# Antibody Fv variants against a PemK/MazF family toxin from Campylobacter upsaliensis

Target, a type II toxin-antitoxin system toxin (residues unprefixed): MILTRQGEIWLVNFYPSVGSEIQKLRPAVIVDDDSLATKMQNIRFIIPITSWRDKFDKHKAFIKIDSNQANGLSNTSAFSIKQAKYASLTRFHKKIGFVEQDLIIKLHERFIYFLNPYLKIVDSRFN

Starting Fv (heavy chain H:, light chain L:, each numbered sequentially): VH: QVQLQQSDAELVKPGASVKISCKASGYTFTDDDMHWAKQKPEQGLEWIGYIDPKDGETKYNEKFKGKATLTADKSSSTAYMQLNSLTSEDSAVYFCKRENTDHWGQGTTLTVSS VL: DIQMTQSPASLSVSVGETVTITCRASENVRYTLAWYQQKQGKSPQLLVYAIDILVDGVPSRFSGSGSGTQYSLKINSLQSEDFGSYYCQHNPGDLITFGGGTRLEIK

All structures and binding changes here were predicted, not measured.

## Tryptophan in place of H:Tyr50, glutamine in place of H:Asp102, asparagine in place of L:Val55

H:Tyr50 hydrogen-bonded to and packed against Arg53, L:Val55 touched Ile22, and H:Asp102 had no steady partner. Together, the replacements were a predicted non-event for binding, and the starting Fv remained the working design. The tryptophan kept only the packing and the asparagine lost Ile22, while the glutamine hydrogen-bonded to Ser20. Gains and losses may have cancelled.

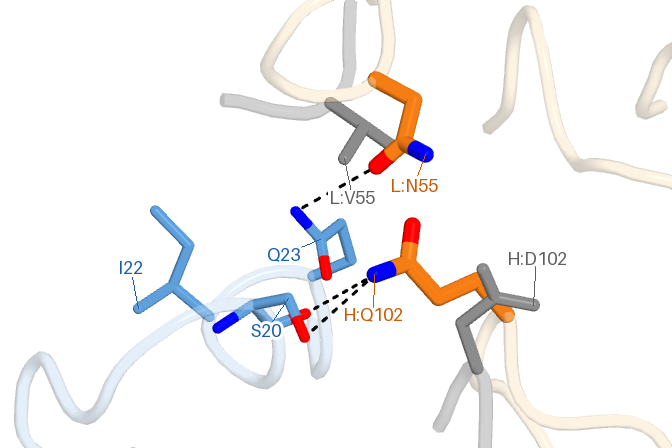
Glutamine in place of H:Asp102 and asparagine in place of L:Val55 near Ser20 and Ile22, with old side chains gray, new ones orange and target residues blue. The close-ups each come from a single predicted structure, whose polar contacts are dashed; the text counts only contacts that most of the models share.

## Threonine in place of H:Asp32, tryptophan in place of H:Asp102, leucine in place of L:Ala50

H:Asp32 formed a salt bridge with Lys24, H:Asp102 was unengaged, and the L:Ala50 backbone hydrogen-bonded to Lys94. The short version: likely worse binding, so nothing was kept. The tryptophan lay against Ser20, Glu21 and Ile22, and the leucine against Leu11 and Leu25. That packing perhaps could not repay the lost salt bridges to Lys24 and, from L:Asp52, to Lys94.

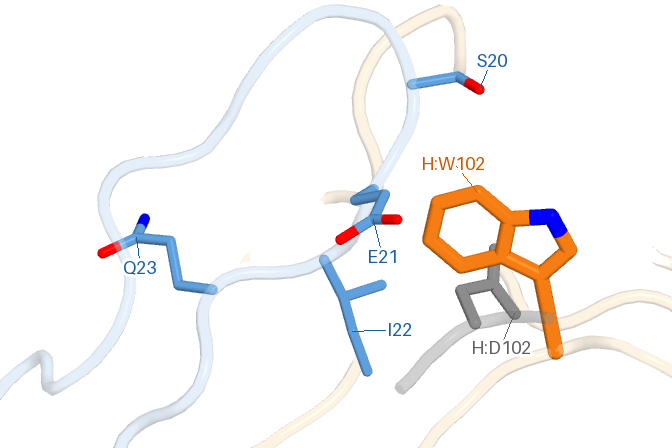
Tryptophan in place of H:Asp102, beside Ser20, Glu21 and Ile22.

## Aspartate in place of H:Glu99 and H:Asn100, asparagine in place of L:Asp94

In CDR-H3, H:Glu99 grazed Lys24 and Arg53, and H:Asn100 packed against Lys24. L:Asp94 brushed Ser51 and Asn75. Compared with the working design, this variant showed a predicted gain in affinity and replaced it. H:Asp100 added salt bridges to Lys24 and Arg26, while the other two made little contact. A carboxylate between two basic residues was the likeliest explanation, though it was never tested alone.

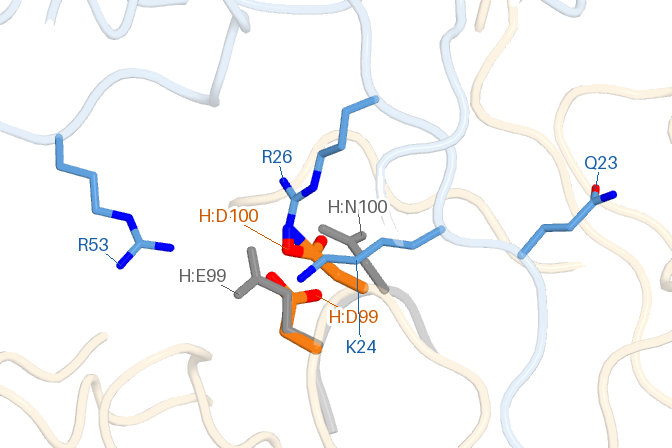
Aspartate in place of H:Asn100 and H:Glu99, with Lys24, Arg26 and Arg53.

## Aspartate in place of H:Glu57, glycine in place of H:Asp102

H:Glu57 in CDR-H2 packed against Lys55 and formed a salt bridge with it, and H:Asp102 now rested on Ile22. The variant showed better computed binding, and both replacements were carried forward. The shorter acid kept both Lys55 contacts, the glycine only skimmed Ile22, and H:Asp99 gained a salt bridge to Arg26. Removing a charge from beside a hydrophobic side chain may have helped.

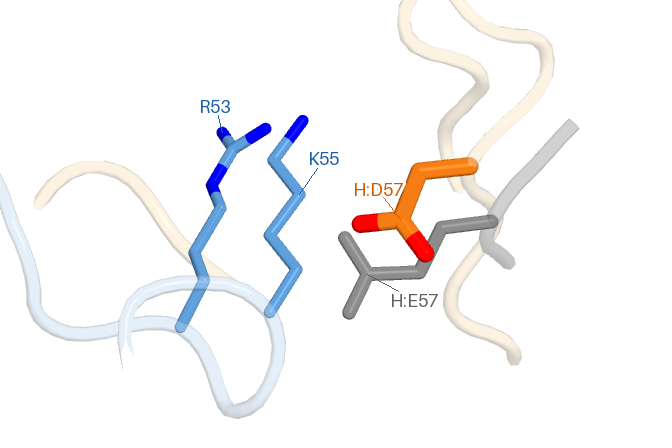
Aspartate in place of H:Glu57, with Arg53 and Lys55.

## Isoleucine in place of L:Tyr31, glutamine in place of L:Ala50

L:Tyr31 in CDR-L1 covered Leu11, Pro27 and Ile96, while L:Ala50 sat at the fringe of Leu11 and Lys94. The modelled hold on the target was looser, and the pair was dropped. The glutamine packed on Leu25 and hydrogen-bonded to its backbone, but the isoleucine missed Pro27. Poorer coverage of this hydrophobic patch plausibly outweighed the new hydrogen bonds.

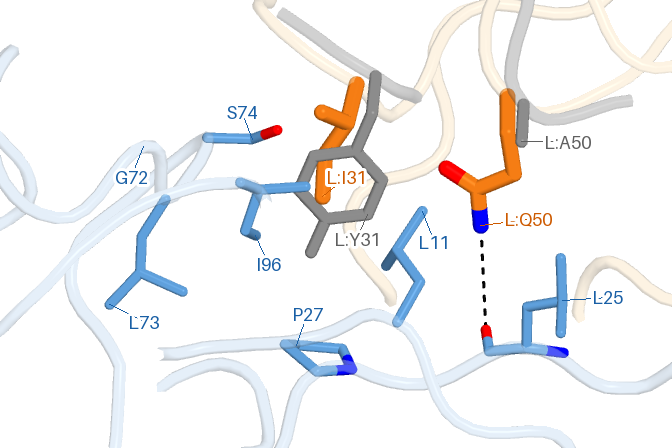
Isoleucine in place of L:Tyr31 and glutamine in place of L:Ala50, near Leu11, Leu25, Pro27 and Ile96.

## Lysine in place of L:Arg30

L:Arg30 lay along the loop from Gly72 to Ser74, hydrogen-bonding to the Leu73 backbone. The replacement was predicted to leave the complex about as stable as before and was not adopted. Lysine kept that bond and the Ser74 contact, suggesting that either long, basic donor could serve.

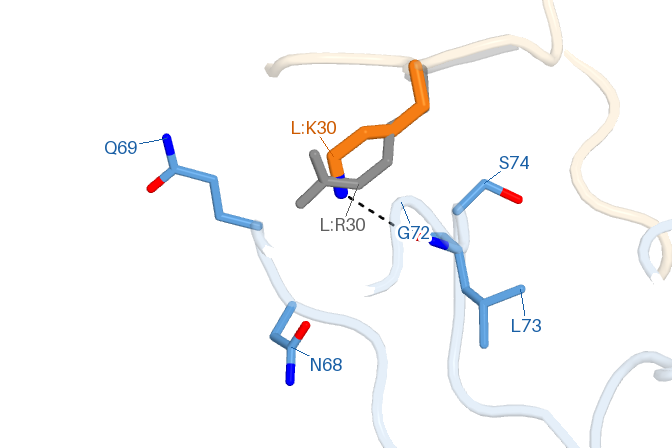
Lysine in place of L:Arg30, beside Gly72, Leu73 and Ser74.

## Tyrosine in place of H:Asp31, glycine in place of H:Asp52 and H:Asp57

H:Asp31 grazed Tyr15. H:Asp52 formed salt bridges with Arg53 and Lys55, and H:Asp57 with Lys55. This combination was a large predicted loss for binding and was discarded. The tyrosine found only glancing contacts, the glycines gave up the salt bridges, and H:Tyr50 lost Arg53. Stripping acids from opposite this basic pair probably did the damage.

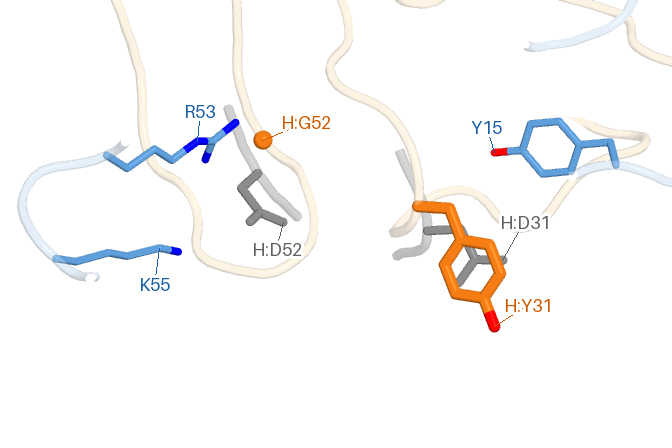
Glycine in place of H:Asp52 and tyrosine in place of H:Asp31, with Tyr15, Arg53 and Lys55.

## Valine in place of L:Ala50

L:Ala50 in CDR-L2 hardly reached Leu11 and Lys94. In short: likely much better binding, and the valine joined the working design. It packed against Leu25. Elsewhere H:Val2, H:Tyr27 and H:Arg98 engaged Val18 and Gly19, although three heavy-chain salt bridges disappeared. Leucine and glutamine had also reached Leu25 in variants that fared worse, so a compact hydrophobic group may fit best, though their accompanying replacements clouded the comparison.

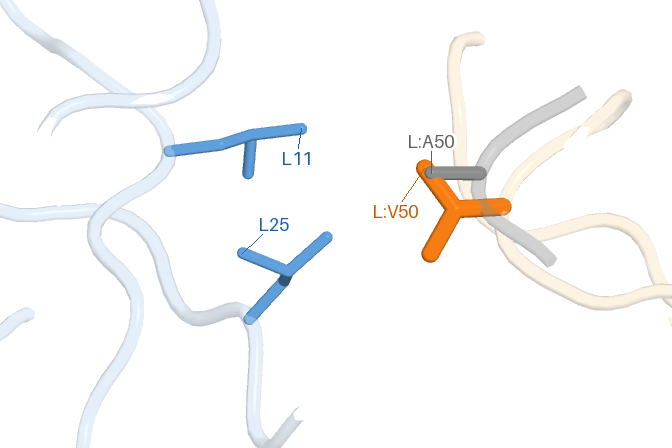
Valine in place of L:Ala50, with Leu11 and Leu25.

## Arginine in place of H:Asp33, phenylalanine in place of H:Thr101, threonine in place of L:Ile53

H:Asp33 formed a salt bridge with Arg53, H:Thr101 touched Ser20, and L:Ile53 touched His93. Against the working design, the variant showed a large predicted loss of affinity and was set aside. The phenylalanine met Ile22 and the threonine hydrogen-bonded to His93, but the arginine put a positive charge beside Arg53. Repulsion may explain why the pose shifted and the Val18 and Gly19 packing was lost.

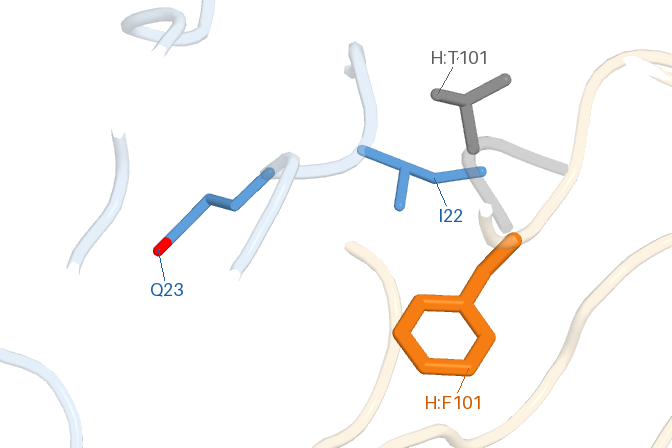
Phenylalanine in place of H:Thr101 near Ile22 and Gln23, with the old binder laid onto the new pose.

## Leucine in place of L:Tyr31

The L:Tyr31 ring spanned Leu11, Pro27 and Ile96. The leucine variant showed far poorer computed binding, so tyrosine stayed. Like isoleucine, leucine reached Leu11 and Ile96 but not Pro27, and heavy-chain packing on Ser20 also lapsed. Hydrophobicity alone was apparently insufficient here.

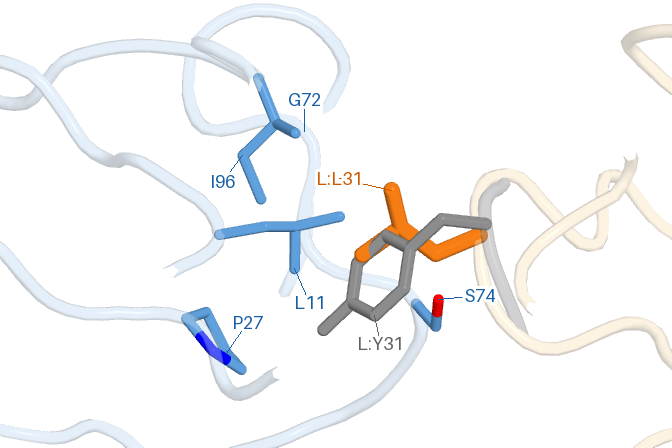
Leucine in place of L:Tyr31, with Leu11, Pro27 and Ile96.

## Glutamate in place of L:Tyr49

The framework residue L:Tyr49 packed against Ile22 and Gln23 and hydrogen-bonded to the Gln23 backbone. With glutamate, the predicted hold was much looser, and the working design stood. The acid only brushed Gln23 and Leu25, and heavy-chain contacts with Val18 and Gly19 were lost. A carboxylate was probably a poor match for this uncharged surface.

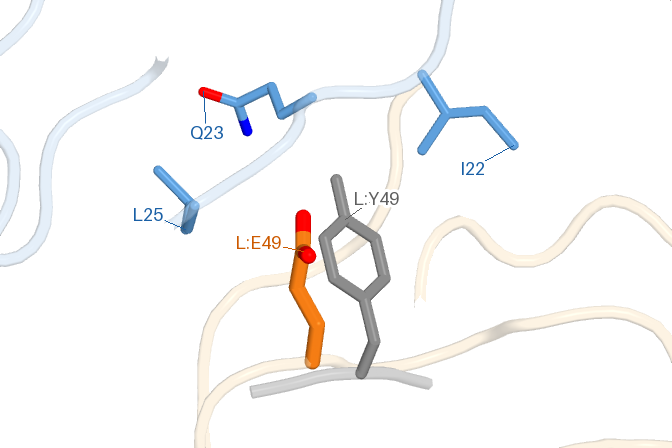
Glutamate in place of L:Tyr49, with Ile22, Gln23 and Leu25.

## Histidine in place of H:Tyr27, isoleucine in place of L:Tyr49, alanine in place of L:Val50

H:Tyr27 rested on Val18, L:Tyr49 held Ile22 and Gln23, and L:Val50 touched Leu25. The replacements were predicted to destabilize the complex, and none was kept. The histidine lost Val18, the isoleucine packed on Ile22 and Leu25 without bonding to Gln23, and the alanine regained its backbone bond to Lys94. Giving up valine could account for the decline, but the effects were not separated.

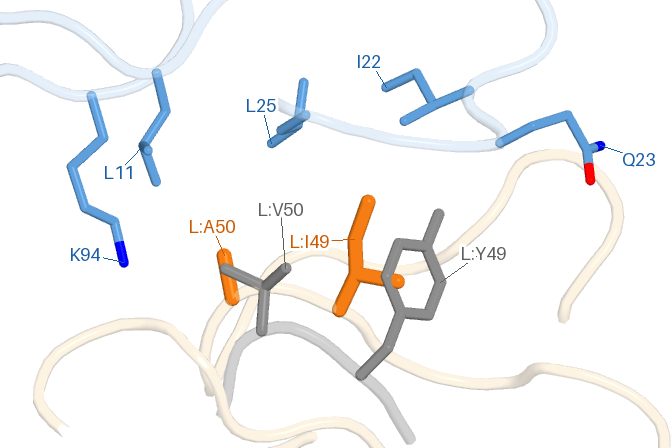
Isoleucine in place of L:Tyr49 and alanine in place of L:Val50, near Ile22, Gln23, Leu25 and Lys94.

## Glutamate in place of H:Asp52, lysine in place of L:Thr32, glutamine in place of L:Pro92

H:Asp52 paired with Lys55 and L:Thr32 touched Ser74. L:Pro92 packed against Asn75, its backbone hydrogen-bonding to Ser51. This set was a large predicted loss for binding and was not retained. The glutamate bridged both Arg53 and Lys55, and the lysine kept Ser74. However, the glutamine made only faint contact, and neighbouring L:Gly93 and L:Asn94 lost contacts too, hinting that proline had held CDR-L3 in shape.

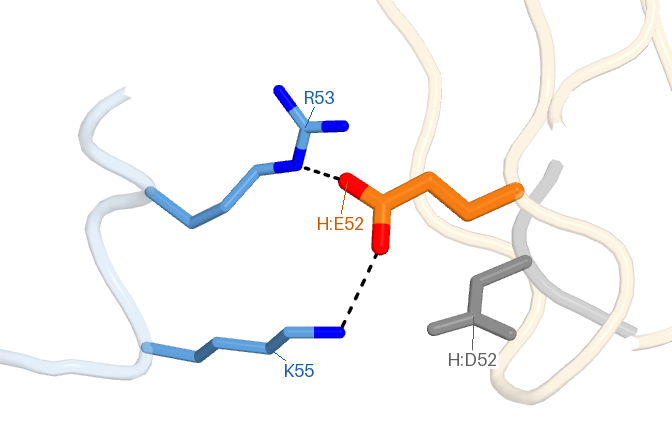
Glutamate in place of H:Asp52, with Arg53 and Lys55.

## Isoleucine in place of H:Thr101, phenylalanine in place of L:Tyr31

H:Thr101 packed against Ser20, and L:Tyr31 against Leu11, Pro27 and Ile96. The short version: likely worse binding, leaving the working design unchanged. Phenylalanine preserved the tyrosine's packing, whereas isoleucine had no steady partner and heavy-chain contacts with Val18 vanished. That pointed toward H:Ile101, although a role for the tyrosine hydroxyl could not be excluded.

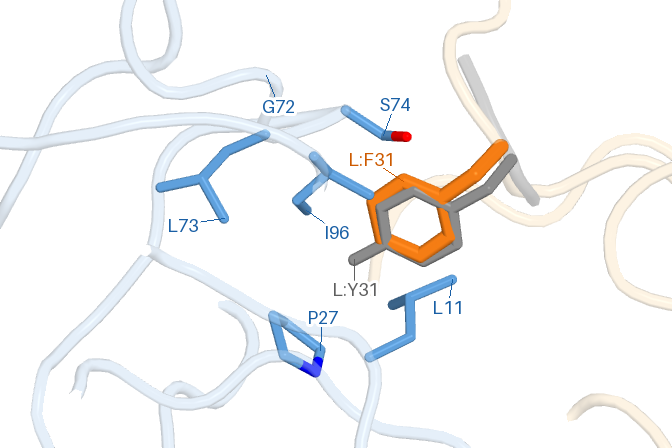
Phenylalanine in place of L:Tyr31, with Leu11, Pro27 and Ile96.

## The final design and what the target wants

The best design carried aspartate at H:57, H:99 and H:100, glycine at H:102, valine at L:50 and asparagine at L:94. It was predicted to bind far better than the starting Fv, with a confidently modelled interface.

Final sequence: VH: QVQLQQSDAELVKPGASVKISCKASGYTFTDDDMHWAKQKPEQGLEWIGYIDPKDGDTKYNEKFKGKATLTADKSSSTAYMQLNSLTSEDSAVYFCKRDDTGHWGQGTTLTVSS VL: DIQMTQSPASLSVSVGETVTITCRASENVRYTLAWYQQKQGKSPQLLVYVIDILVDGVPSRFSGSGSGTQYSLKINSLQSEDFGSYYCQHNPGNLITFGGGTRLEIK

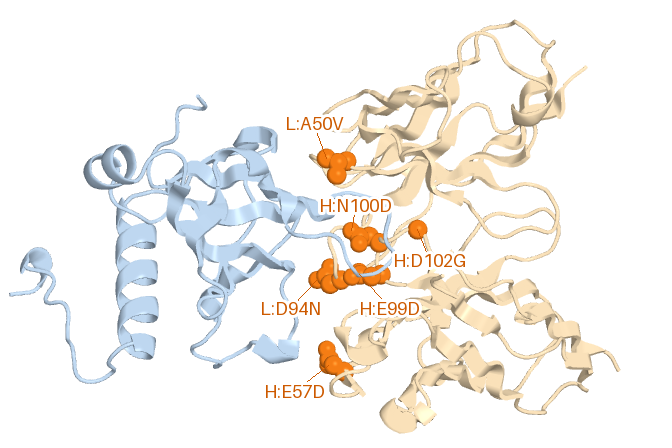
The final complex, with the target pale blue, the binder pale orange and side chains that differ from the start as orange spheres.

The predictions favored acids facing the target's basic residues: H:Asp33 at Arg53, H:Asp52, H:Asp55 and H:Asp57 around Lys55, and H:Asp100 at Arg26. On the light chain they favored tyrosine at L:31 over Leu11, Pro27 and Ile96, tyrosine at L:49 against Ile22 and Gln23, and compact valine at L:50 against Leu25. Either arginine or lysine suited L:30. Evidence for small residues at H:101 and H:102 and proline at L:92 came only from combined replacements.

The models argued against positive charge near Arg53, removing the CDR-H2 acids, aliphatic side chains at L:31 and an acid at L:49. Extra salt bridges alone did not signal better predicted binding, since several appeared in weaker variants that had lost contact with the loop from Val18 to Ser20.